Designing an Antibody Fv Against a Molybdopterin Synthase Sulfur Carrier Subunit

The target is the molybdopterin synthase sulfur carrier subunit from an unclassified member of the Euryarchaeota.

Target sequence: MNDAGGVKITLLAFGPLAETLNWKRNELTVPHSTKIDAVLRILEIDEWKSQGLLVAINGLRCGFEAELGQGDELALLPPVSGG

Starting antibody Fv, heavy chain (HC) and light chain (LC), each numbered sequentially along the chain shown: VH: QVQLVQSGAEVKKPGSSVKVSCKASGGKLRIRNISWVRQAPGQGLEWMGWILDPDVPPNYAQKFQGRVIITADESSNTAYMELNSLKSEDTAVYYCAKLRPLTSKGTGSSLRLIIPIWGQGTMVTVSS VL: DIVLTQTPLSLPVSLGDQASISCRSSQSLEDSNGDNYLHWYLQKPGQSPKLLIYKASNRESGVPDRFSGSGSGTDFTLKISRVEAEDLGVYFCSQNGDFDYYTFGAGTKLELK

Structure prediction before any mutation:
């Protein structure tokens, strides 16, 4: 997607998710009005939702239906490993 | 093993349309993203466009804008490419290919997707 | 549009030869971290393309170590240290420096003398 059709976001991965992805920080360009849910599917990590994954845009917790904008920082917060 | 299986060869007249299907089978592959690439006889590869997710609008190469429609149906695990207003120069083998995220080593690296899994190809011949 | 120029277009070899294929990009494919978004595929007769090398120098799983990729920026090379019969076919370089855009080279046909 070119600049007219897309937005650039920063992805932050934590804990076991960062280990699975093999990165802690990355960038992704997505079409305008792309929802977090779609980003999870693009990254092939949408199954983490049923395992308690939480997400935040620019430090504010939100739902998976939230739309991403230019320059947004999307944090991917897996649950704390509990015994 | 995971496979992308495409519909059979087609012979079409100029001005008509073709719709090629691409079904994922074997393993746990789900069709949520797909890219389409074509290859005219004896020629190189030409990217046509992709859909990254069923809920995201497709992205088409400029050459095909207005003539190509790419869709994905997760419930049937099948993707489609429809090319309209066919011309003789559209004679080619059409490949579907699934995208895979590349791993990155560094902070601030841009995420990229690569095309490692290709269907077997579908020959579309456009002739009078 | 980013154009990839491959040379040579045809490369006759004998089995056991070393082979070298060049791909030149009209724009740098290197990002700020030094990653180069140039990839190599092999298409054997009657088959779909298969990925060999990604990000200039990383071999895909299952690809023999006689294949190696090198280069950065605009100039890239694929080398085969000892050509085997199964290596014959057409080699394509490709690039995806931008998320939503792919370009392919015209291909290099590796064939027996």
């Amino acid at each position: 997607m070119n600049d007219a059709g897309g937005v650039k976001i920063t992805l932050l991965a934590f804990g076991p998710l960062a280990e699975t992805l093999n990165w802690k920080r990355n960038e992704l360009t997505v079409p305008h009005s792309t929802k977090i849910d779609a980003v999870l599917r693009i990254l092939e990590i949408d199954e983490w939702k049923s395992q308690g994954l939480l997400v935040a845009i620019n430090g504010l917790r939100c739902g998976f239906e939230a739309e991403l904008g230019q320059g947004d920082e999307l944090a991917l917060l897996p649950p704390v490993s509990g015994g | 093993q995971v496979q992308l299986v495409q519909s059979g060869a087609e012979v079409k007249k100029p001005g008509s349309s073709v719709k090629v299907s691409c079904k994922a089978s074997g393993g746990k592959l789900r069709i949520r993203n797909i890219s389409w690439v074509r290859q005219a006889p004896g020629q190189g590869l030409e990217w046509m466009g992709w859909i990254l997710d069923p809920d995201v609008p497709p992205n088409y190469a400029q050459k095909f804008q207005g003539r190509v429609i790419i869709t994905a149906d997760e419930s049937s695990n099948t993707a489609y490419m429809e090319l309209n207003s066919l011309k003789s120069e559209d004679t080619a083998v059409y490949y579907c290919a699934k995208l895979r995220p590349l791993t990155s080593k560094g902070t601030g690296s841009s995420l990229r997707l690569i095309i490692p899994i290709w269907g077997q190809g579908t020959m579309v011949t456009v002739s009078s | 549009d980013i154009v990839l120029t491959q040379t040579p277009l045809s490369l006759p070899v004998s089995l056991g030869d070393q082979a070298s294929i060049s791909c030149r990009s009209s724009q740098s494919l290197e990002d700020s971290n030094g990653d180069n978004y140039l990839h190599w595929y092999l298409q054997k007769p009657g088959q779909s393309p298969k990925l060999l090398i990604y990000k200039a120098s990383n071999r895909e799983s299952g690809v023999p170590d006689r294949f190696s990729g090198s280069g950065s920026g605009t100039d890239f090379t694929l080398k085969i240290s000892r050509v085997e019969a199964e290596d014959l076919g057409v080699y394509f370089c490709s690039q995806n420096g931008d998320f939503d855009y792919y370009t392919f080279g015209a291909g290099t046909k590796l064939e027996l003398k």

Every structure and every binding outcome described here is a computer prediction; none of it comes from a laboratory measurement.

1. The first variant carries one mutation, LC D100N, in CDR-L3. In the starting design the D100 side chain hydrogen-bonds to the backbone of target N2, near the target's N-terminus. The D100N variant is predicted to bind the target about as well, and the running best stays as it is. N100 makes no lasting contact with the target. Asparagine is close to aspartate in size but has no charge, so the lost hydrogen bond probably contributes little here.

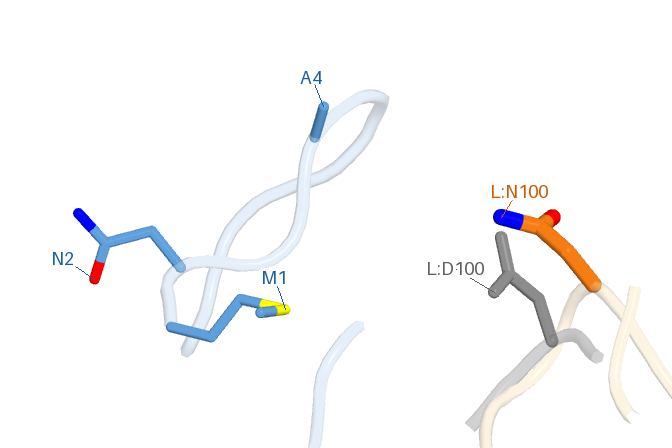
Close-up of LC D100N near target M1, N2 and A4, with the old side chain in gray, the new one in orange and the target's residues in blue. Each close-up shows one of several predicted models, with close polar atoms joined by dashes; a bond that most other predictions lack is treated as absent in the text.

2. The next variant pairs HC L52P, in CDR-H2, with LC D100I, in CDR-L3. L52 packs against target I42, and D100 again bonds to the backbone of target N2. The target is predicted to associate less readily with the L52P/D100I variant than with the running best, which is kept. The model does not place either new residue reliably, so there are no new contacts to read. Proline is smaller than leucine and isoleucine cannot replace aspartate's hydrogen bond, but the pair does not show which change does the harm.

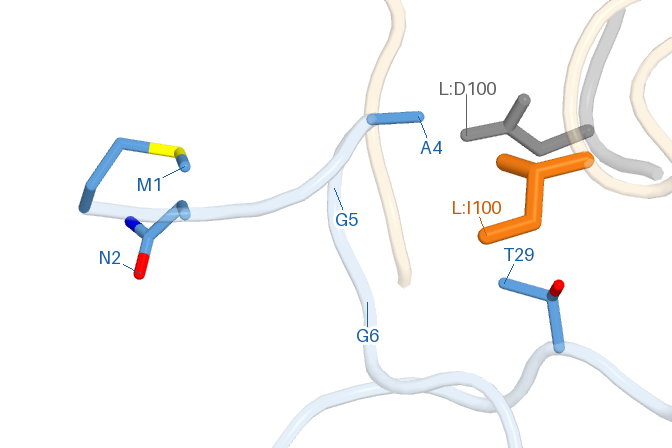
Close-up of LC D100I with target M1, N2, A4, G5, G6 and T29.

3. HC P57F is a single mutation in CDR-H2. P57 has no lasting contact with the target, although target P31 and H32 lie nearby. Incorporating P57F is expected to reduce affinity, so P57 stays. The position of F57 is not predicted with confidence. A likely reason is size: phenylalanine is much bulkier than proline, and it may disturb neighbors that do touch the target.

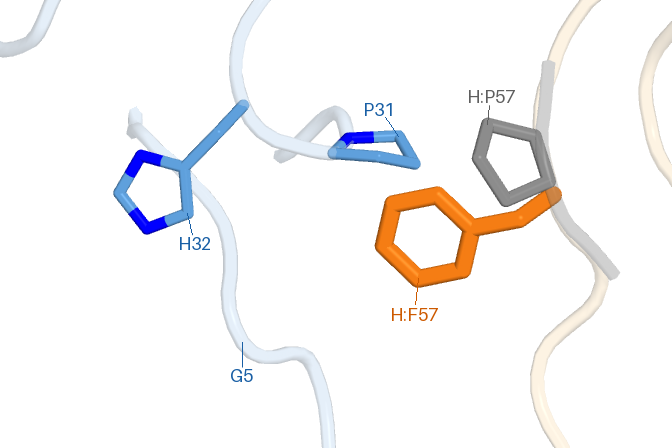
Close-up of HC P57F with target G5, P31 and H32.

4. This variant joins HC N59S, in CDR-H2, to HC S104D, in CDR-H3. N59 has no steady contact with the target, and S104 only grazes target N22, W23 and N26. The N59S/S104D variant is predicted to bind the target about as well, and neither mutation is carried forward. S59 remains without contact, while D104 forms a backbone-to-backbone hydrogen bond with target W23. Elsewhere, LC D100 loses its bond to the backbone of target N2. One gain and one loss may roughly cancel.

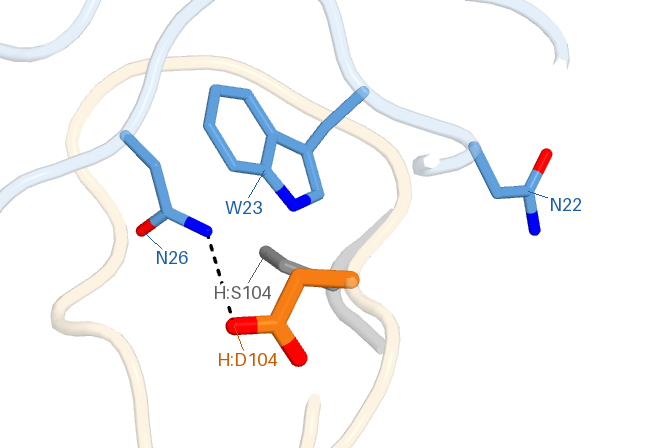
Close-up of HC S104D with target N22, W23 and N26.

5. HC D53I replaces an acid in CDR-H2. D53 packs against target A38 and R41 and also forms a salt bridge with R41. The target is predicted to associate far less readily with the D53I variant than with the running best, which is unchanged. No reliable placement emerges for I53. The likely reason is charge: isoleucine can still offer a greasy surface to A38, but it cannot pair with the positive charge of R41.

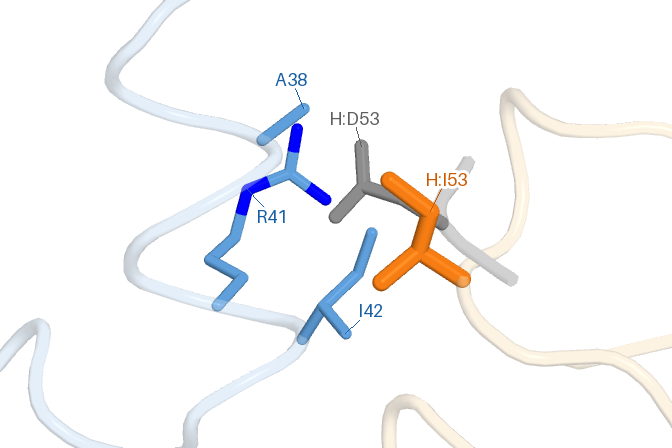
Close-up of HC D53I with target A38, R41 and I42.

6. HC S109G sits in CDR-H3, where S109 forms a backbone-to-backbone hydrogen bond with target E27. Incorporating S109G is predicted to boost affinity, and G109 joins the running best. The bond to E27 survives, as it does not depend on a side chain. Next door, HC S110 gains a hydrogen bond through its backbone to target N26. In exchange, HC T107 no longer packs against target R25, and LC D100 loses its bond to N2. Glycine, having no side chain, may let the loop settle more closely against the target.

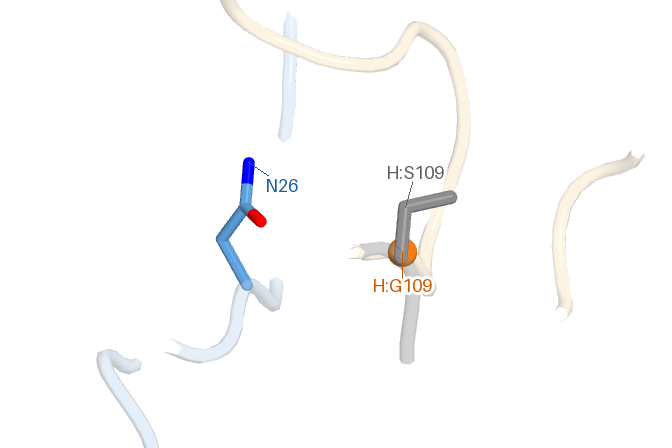
Close-up of HC S109G with target N26.

7. Two HC mutations come together here: R32E in CDR-H1 and L99R in CDR-H3. R32 packs against target R41 and forms a salt bridge with target D46, while L99 has only slight contact with target E44. The R32E/L99R variant is predicted to bind the target far worse, and both residues revert. Neither new side chain is placed with confidence. E32 would bring a negative charge toward the negative D46, which plausibly hurts, though the share owed to L99R cannot be separated.

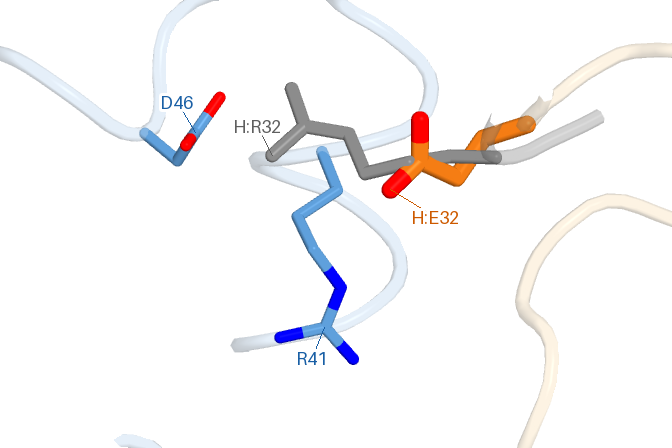
Close-up of HC R32E with target R41 and D46, the variant laid onto the earlier design's pose.

8. HC L111Y tests the middle of the CDR-H3 contact. L111 packs against target L28 and L43, shares a backbone-to-backbone hydrogen bond with target E27, and makes another through its backbone to target N26. The target is predicted to associate less readily with the L111Y variant than with the running best, so L111 stays. Y111 keeps all of these contacts and adds packing on N26. The contacts therefore do not explain the result; tyrosine's larger, more polar side chain may simply suit this greasy spot less well.

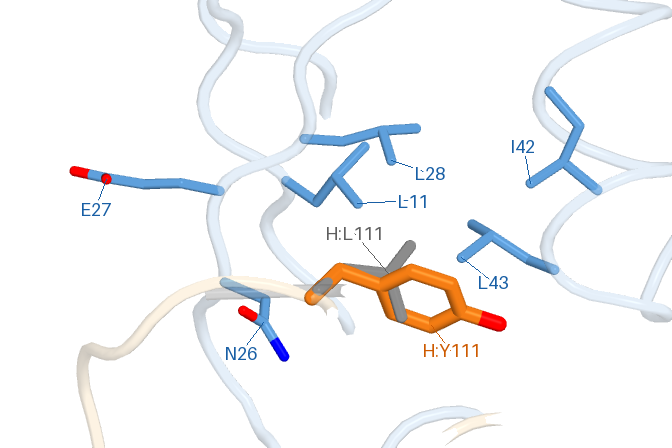
Close-up of HC L111Y with target L11, N26, E27, L28, I42 and L43.

9. HC L111I returns to the same position, with the same L111 contacts at stake: L28, L43, E27 and N26 on the target. Incorporating L111I is predicted to boost affinity, and I111 enters the running best alongside G109. I111 packs against target W23, N26, L28 and L43 and keeps the backbone bond with E27, though its own backbone bond to N26 is gone. HC S104 now makes a backbone hydrogen bond to N26, and HC V56 packs against target T34. Isoleucine is as greasy as leucine but differently shaped, which may explain the wider packing.

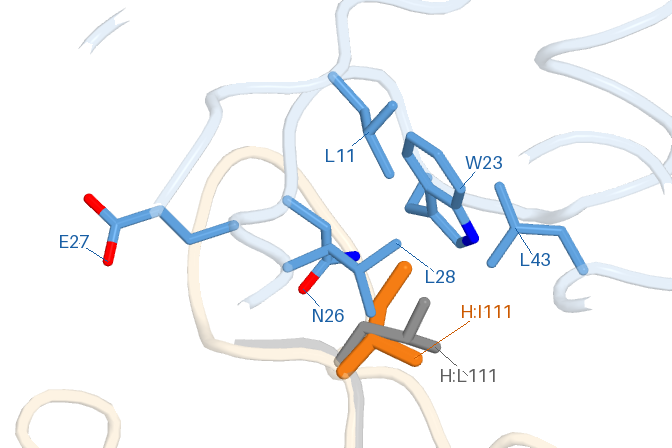
Close-up of HC L111I with target L11, W23, N26, E27, L28 and L43.

10. HC V56H changes a CDR-H2 residue that packs against target P31 and T34. The V56H variant is predicted to bind the target worse, and V56 is retained. H56 packs against T34 and A38 but loses P31, and HC I111 loses its packing on target L43. LC D98 gains both packing and a hydrogen bond with target T29, evidently without making up the difference. Histidine is more polar than valine, so it is probably a poorer partner for P31 and A38.

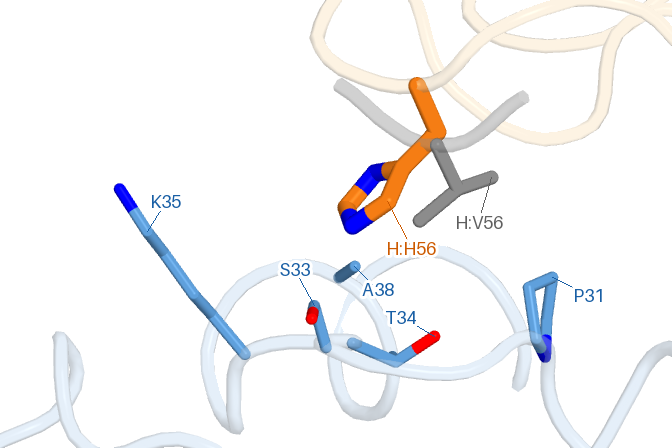
Close-up of HC V56H with target P31, S33, T34, K35 and A38.

11. HC S110T adds a little bulk in CDR-H3, where S110 lightly touches target N26 and E27. The target is predicted to associate as readily with the S110T variant as with the running best, and S110 is kept. T110 makes the same light contacts and also brushes target K8. Serine and threonine are both small and carry a hydroxyl group, so a small effect is unsurprising.

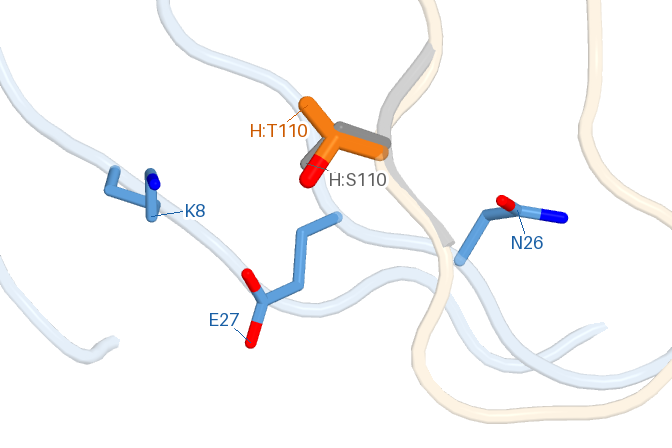
Close-up of HC S110T with target K8, N26 and E27.

12. HC T103S and HC T107V are both CDR-H3 mutations. T103 packs against target W23, and T107 only skims target R25. Incorporating T103S/T107V is not expected to alter affinity, and neither is carried forward. S103 still packs against W23, and V107 now packs against R25, while HC V56 loses its contact with target T34. These are modest swaps in size and polarity, and the contacts shift only modestly with them.

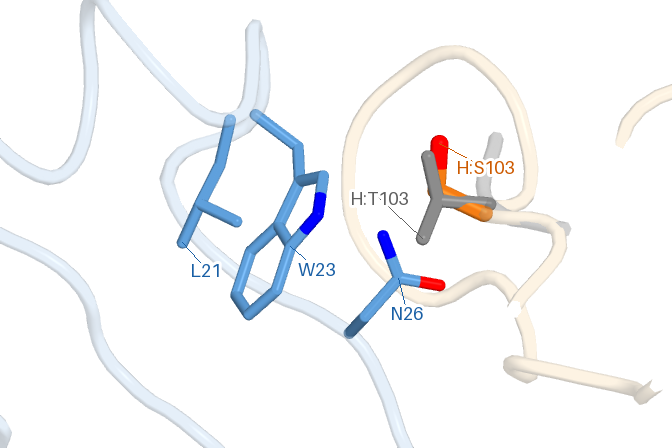
Close-up of HC T103S with target L21, W23 and N26.

13. This variant combines HC S104E, in CDR-H3, with LC F99N, in CDR-L3. S104 makes a hydrogen bond through its backbone to target N26, and F99 packs against target G5, T29, V30 and P31. The S104E/F99N variant is predicted to bind the target worse, so both original residues stay. E104 merely grazes target N22, N99 has only slight contact with T29, and HC V56 loses T34. Small, polar asparagine cannot replace a large aromatic ring, which is a likely part of the loss, but S104E may contribute too.

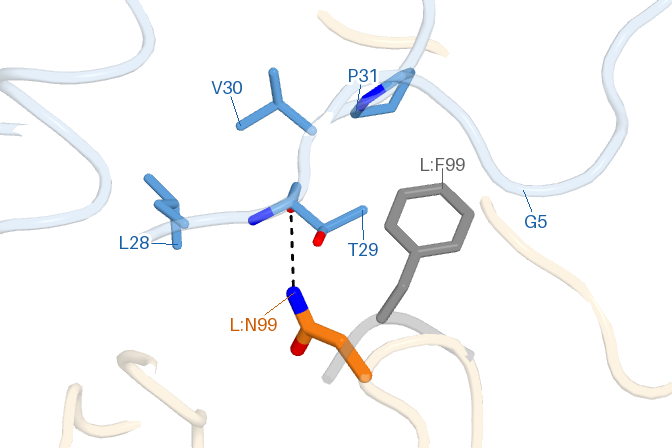
Close-up of LC F99N with target G5, L28, T29, V30 and P31.

14. HC G109E and LC D100Y are tried together. G109 shares a backbone-to-backbone hydrogen bond with target E27, and D100 now lightly touches target M1 and N2. The target is predicted to associate less readily with the G109E/D100Y variant than with the running best, which stands. E109 keeps the E27 bond and adds one through its backbone to N26; the Y100 side chain bonds to the backbone of target T29, and HC P57 packs against target P31. Against that, HC T103 loses W23, HC S104 loses N26 and LC F99 loses P31. The two larger side chains may push neighbors out of place, though the pair hides which matters more.

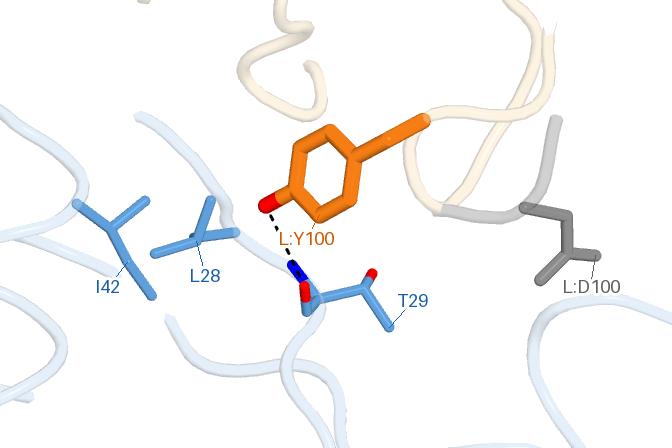
Close-up of LC D100Y with target L28, T29 and I42, the old binder laid onto the new pose.

15. HC V56I, in CDR-H2, is joined with HC T107V, in CDR-H3. V56 packs against target P31 and T34, and T107 lightly touches target R25. Incorporating V56I/T107V is predicted to boost affinity, and both mutations enter the running best. I56 packs against P31 and A38, V107 still only brushes R25, and LC D98 gains packing on target T29, while HC L52 gives up I42. Isoleucine's extra bulk and greasiness may suit P31 and A38, but no variant tests V56I alone.

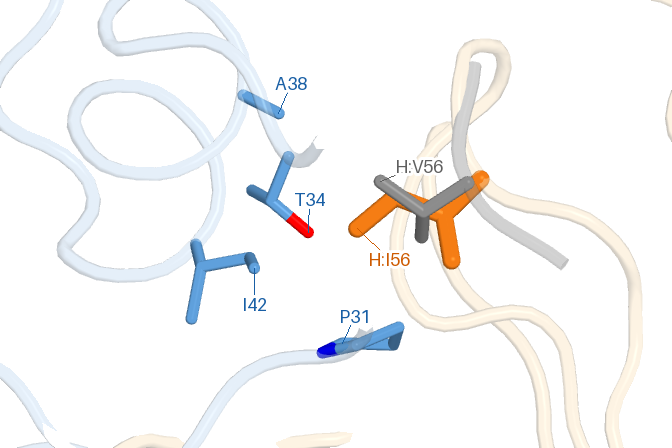
Close-up of HC V56I with target P31, T34, A38 and I42.

The overall best is thus the starting design with HC V56I, T107V, S109G and L111I, predicted to bind far better than the start.

Final design: VH: QVQLVQSGAEVKKPGSSVKVSCKASGGKLRIRNISWVRQAPGQGLEWMGWILDPDIPPNYAQKFQGRVIITADESSNTAYMELNSLKSEDTAVYYCAKLRPLTSKGVGGSIRLIIPIWGQGTMVTVSS VL: DIVLTQTPLSLPVSLGDQASISCRSSQSLEDSNGDNYLHWYLQKPGQSPKLLIYKASNRESGVPDRFSGSGSGTDFTLKISRVEAEDLGVYFCSQNGDFDYYTFGAGTKLELK

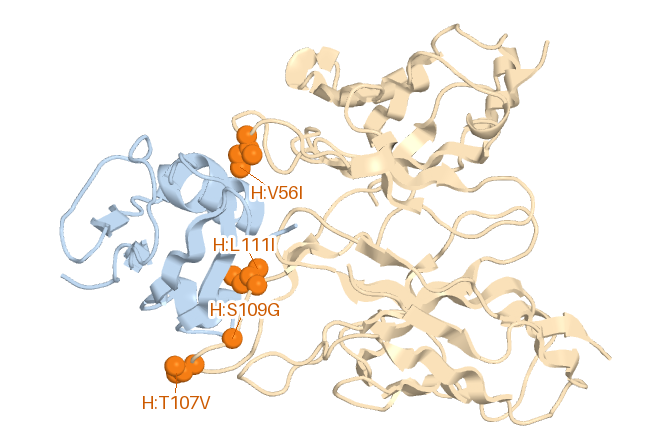
The whole final complex, with the target in pale blue, the binder in pale orange and the side chains that differ from the start as orange spheres.

What does this target want from a binder? The predictions favor charge pairing along one helix, greasy packing beside it, and a slim CDR-H3 backbone against the strand around E27.

For charge, HC D53 is the clearest case: losing the acid that faces target R41 is predicted to be very costly. HC D55 also pairs with R41 but is never tested. HC R32 pairs with target D46, and the predictions favor keeping a positive charge there, although its reversal is tried only alongside L99R.

For packing, HC 111 favors an aliphatic side chain, with isoleucine ahead of leucine and tyrosine behind both. HC 56 also seems to favor an aliphatic residue against P31 and A38: histidine is predicted to be worse, while isoleucine does well in company with T107V. LC F99 probably earns its place through its broad aromatic surface over T29, V30 and P31, with the caveat that its replacement comes with S104E.

At HC 109, glycine is favored over serine, and glutamate does poorly in a pair. The contact there runs through the backbone, so a side chain is not needed for it.

Other positions are more forgiving. HC S110T alone, and T103S with T107V, change little. LC D100 tolerates asparagine, so its hydrogen bond looks dispensable, but isoleucine and tyrosine appear only in variants predicted to be worse.

The predictions advise against removing the acid at HC 53 and against bulk at HC 57. They also urge caution about a negative charge at HC 32 and polar replacements at HC 56 or LC 99. A final lesson comes from L111Y: keeping every listed contact does not guarantee a better predicted binder.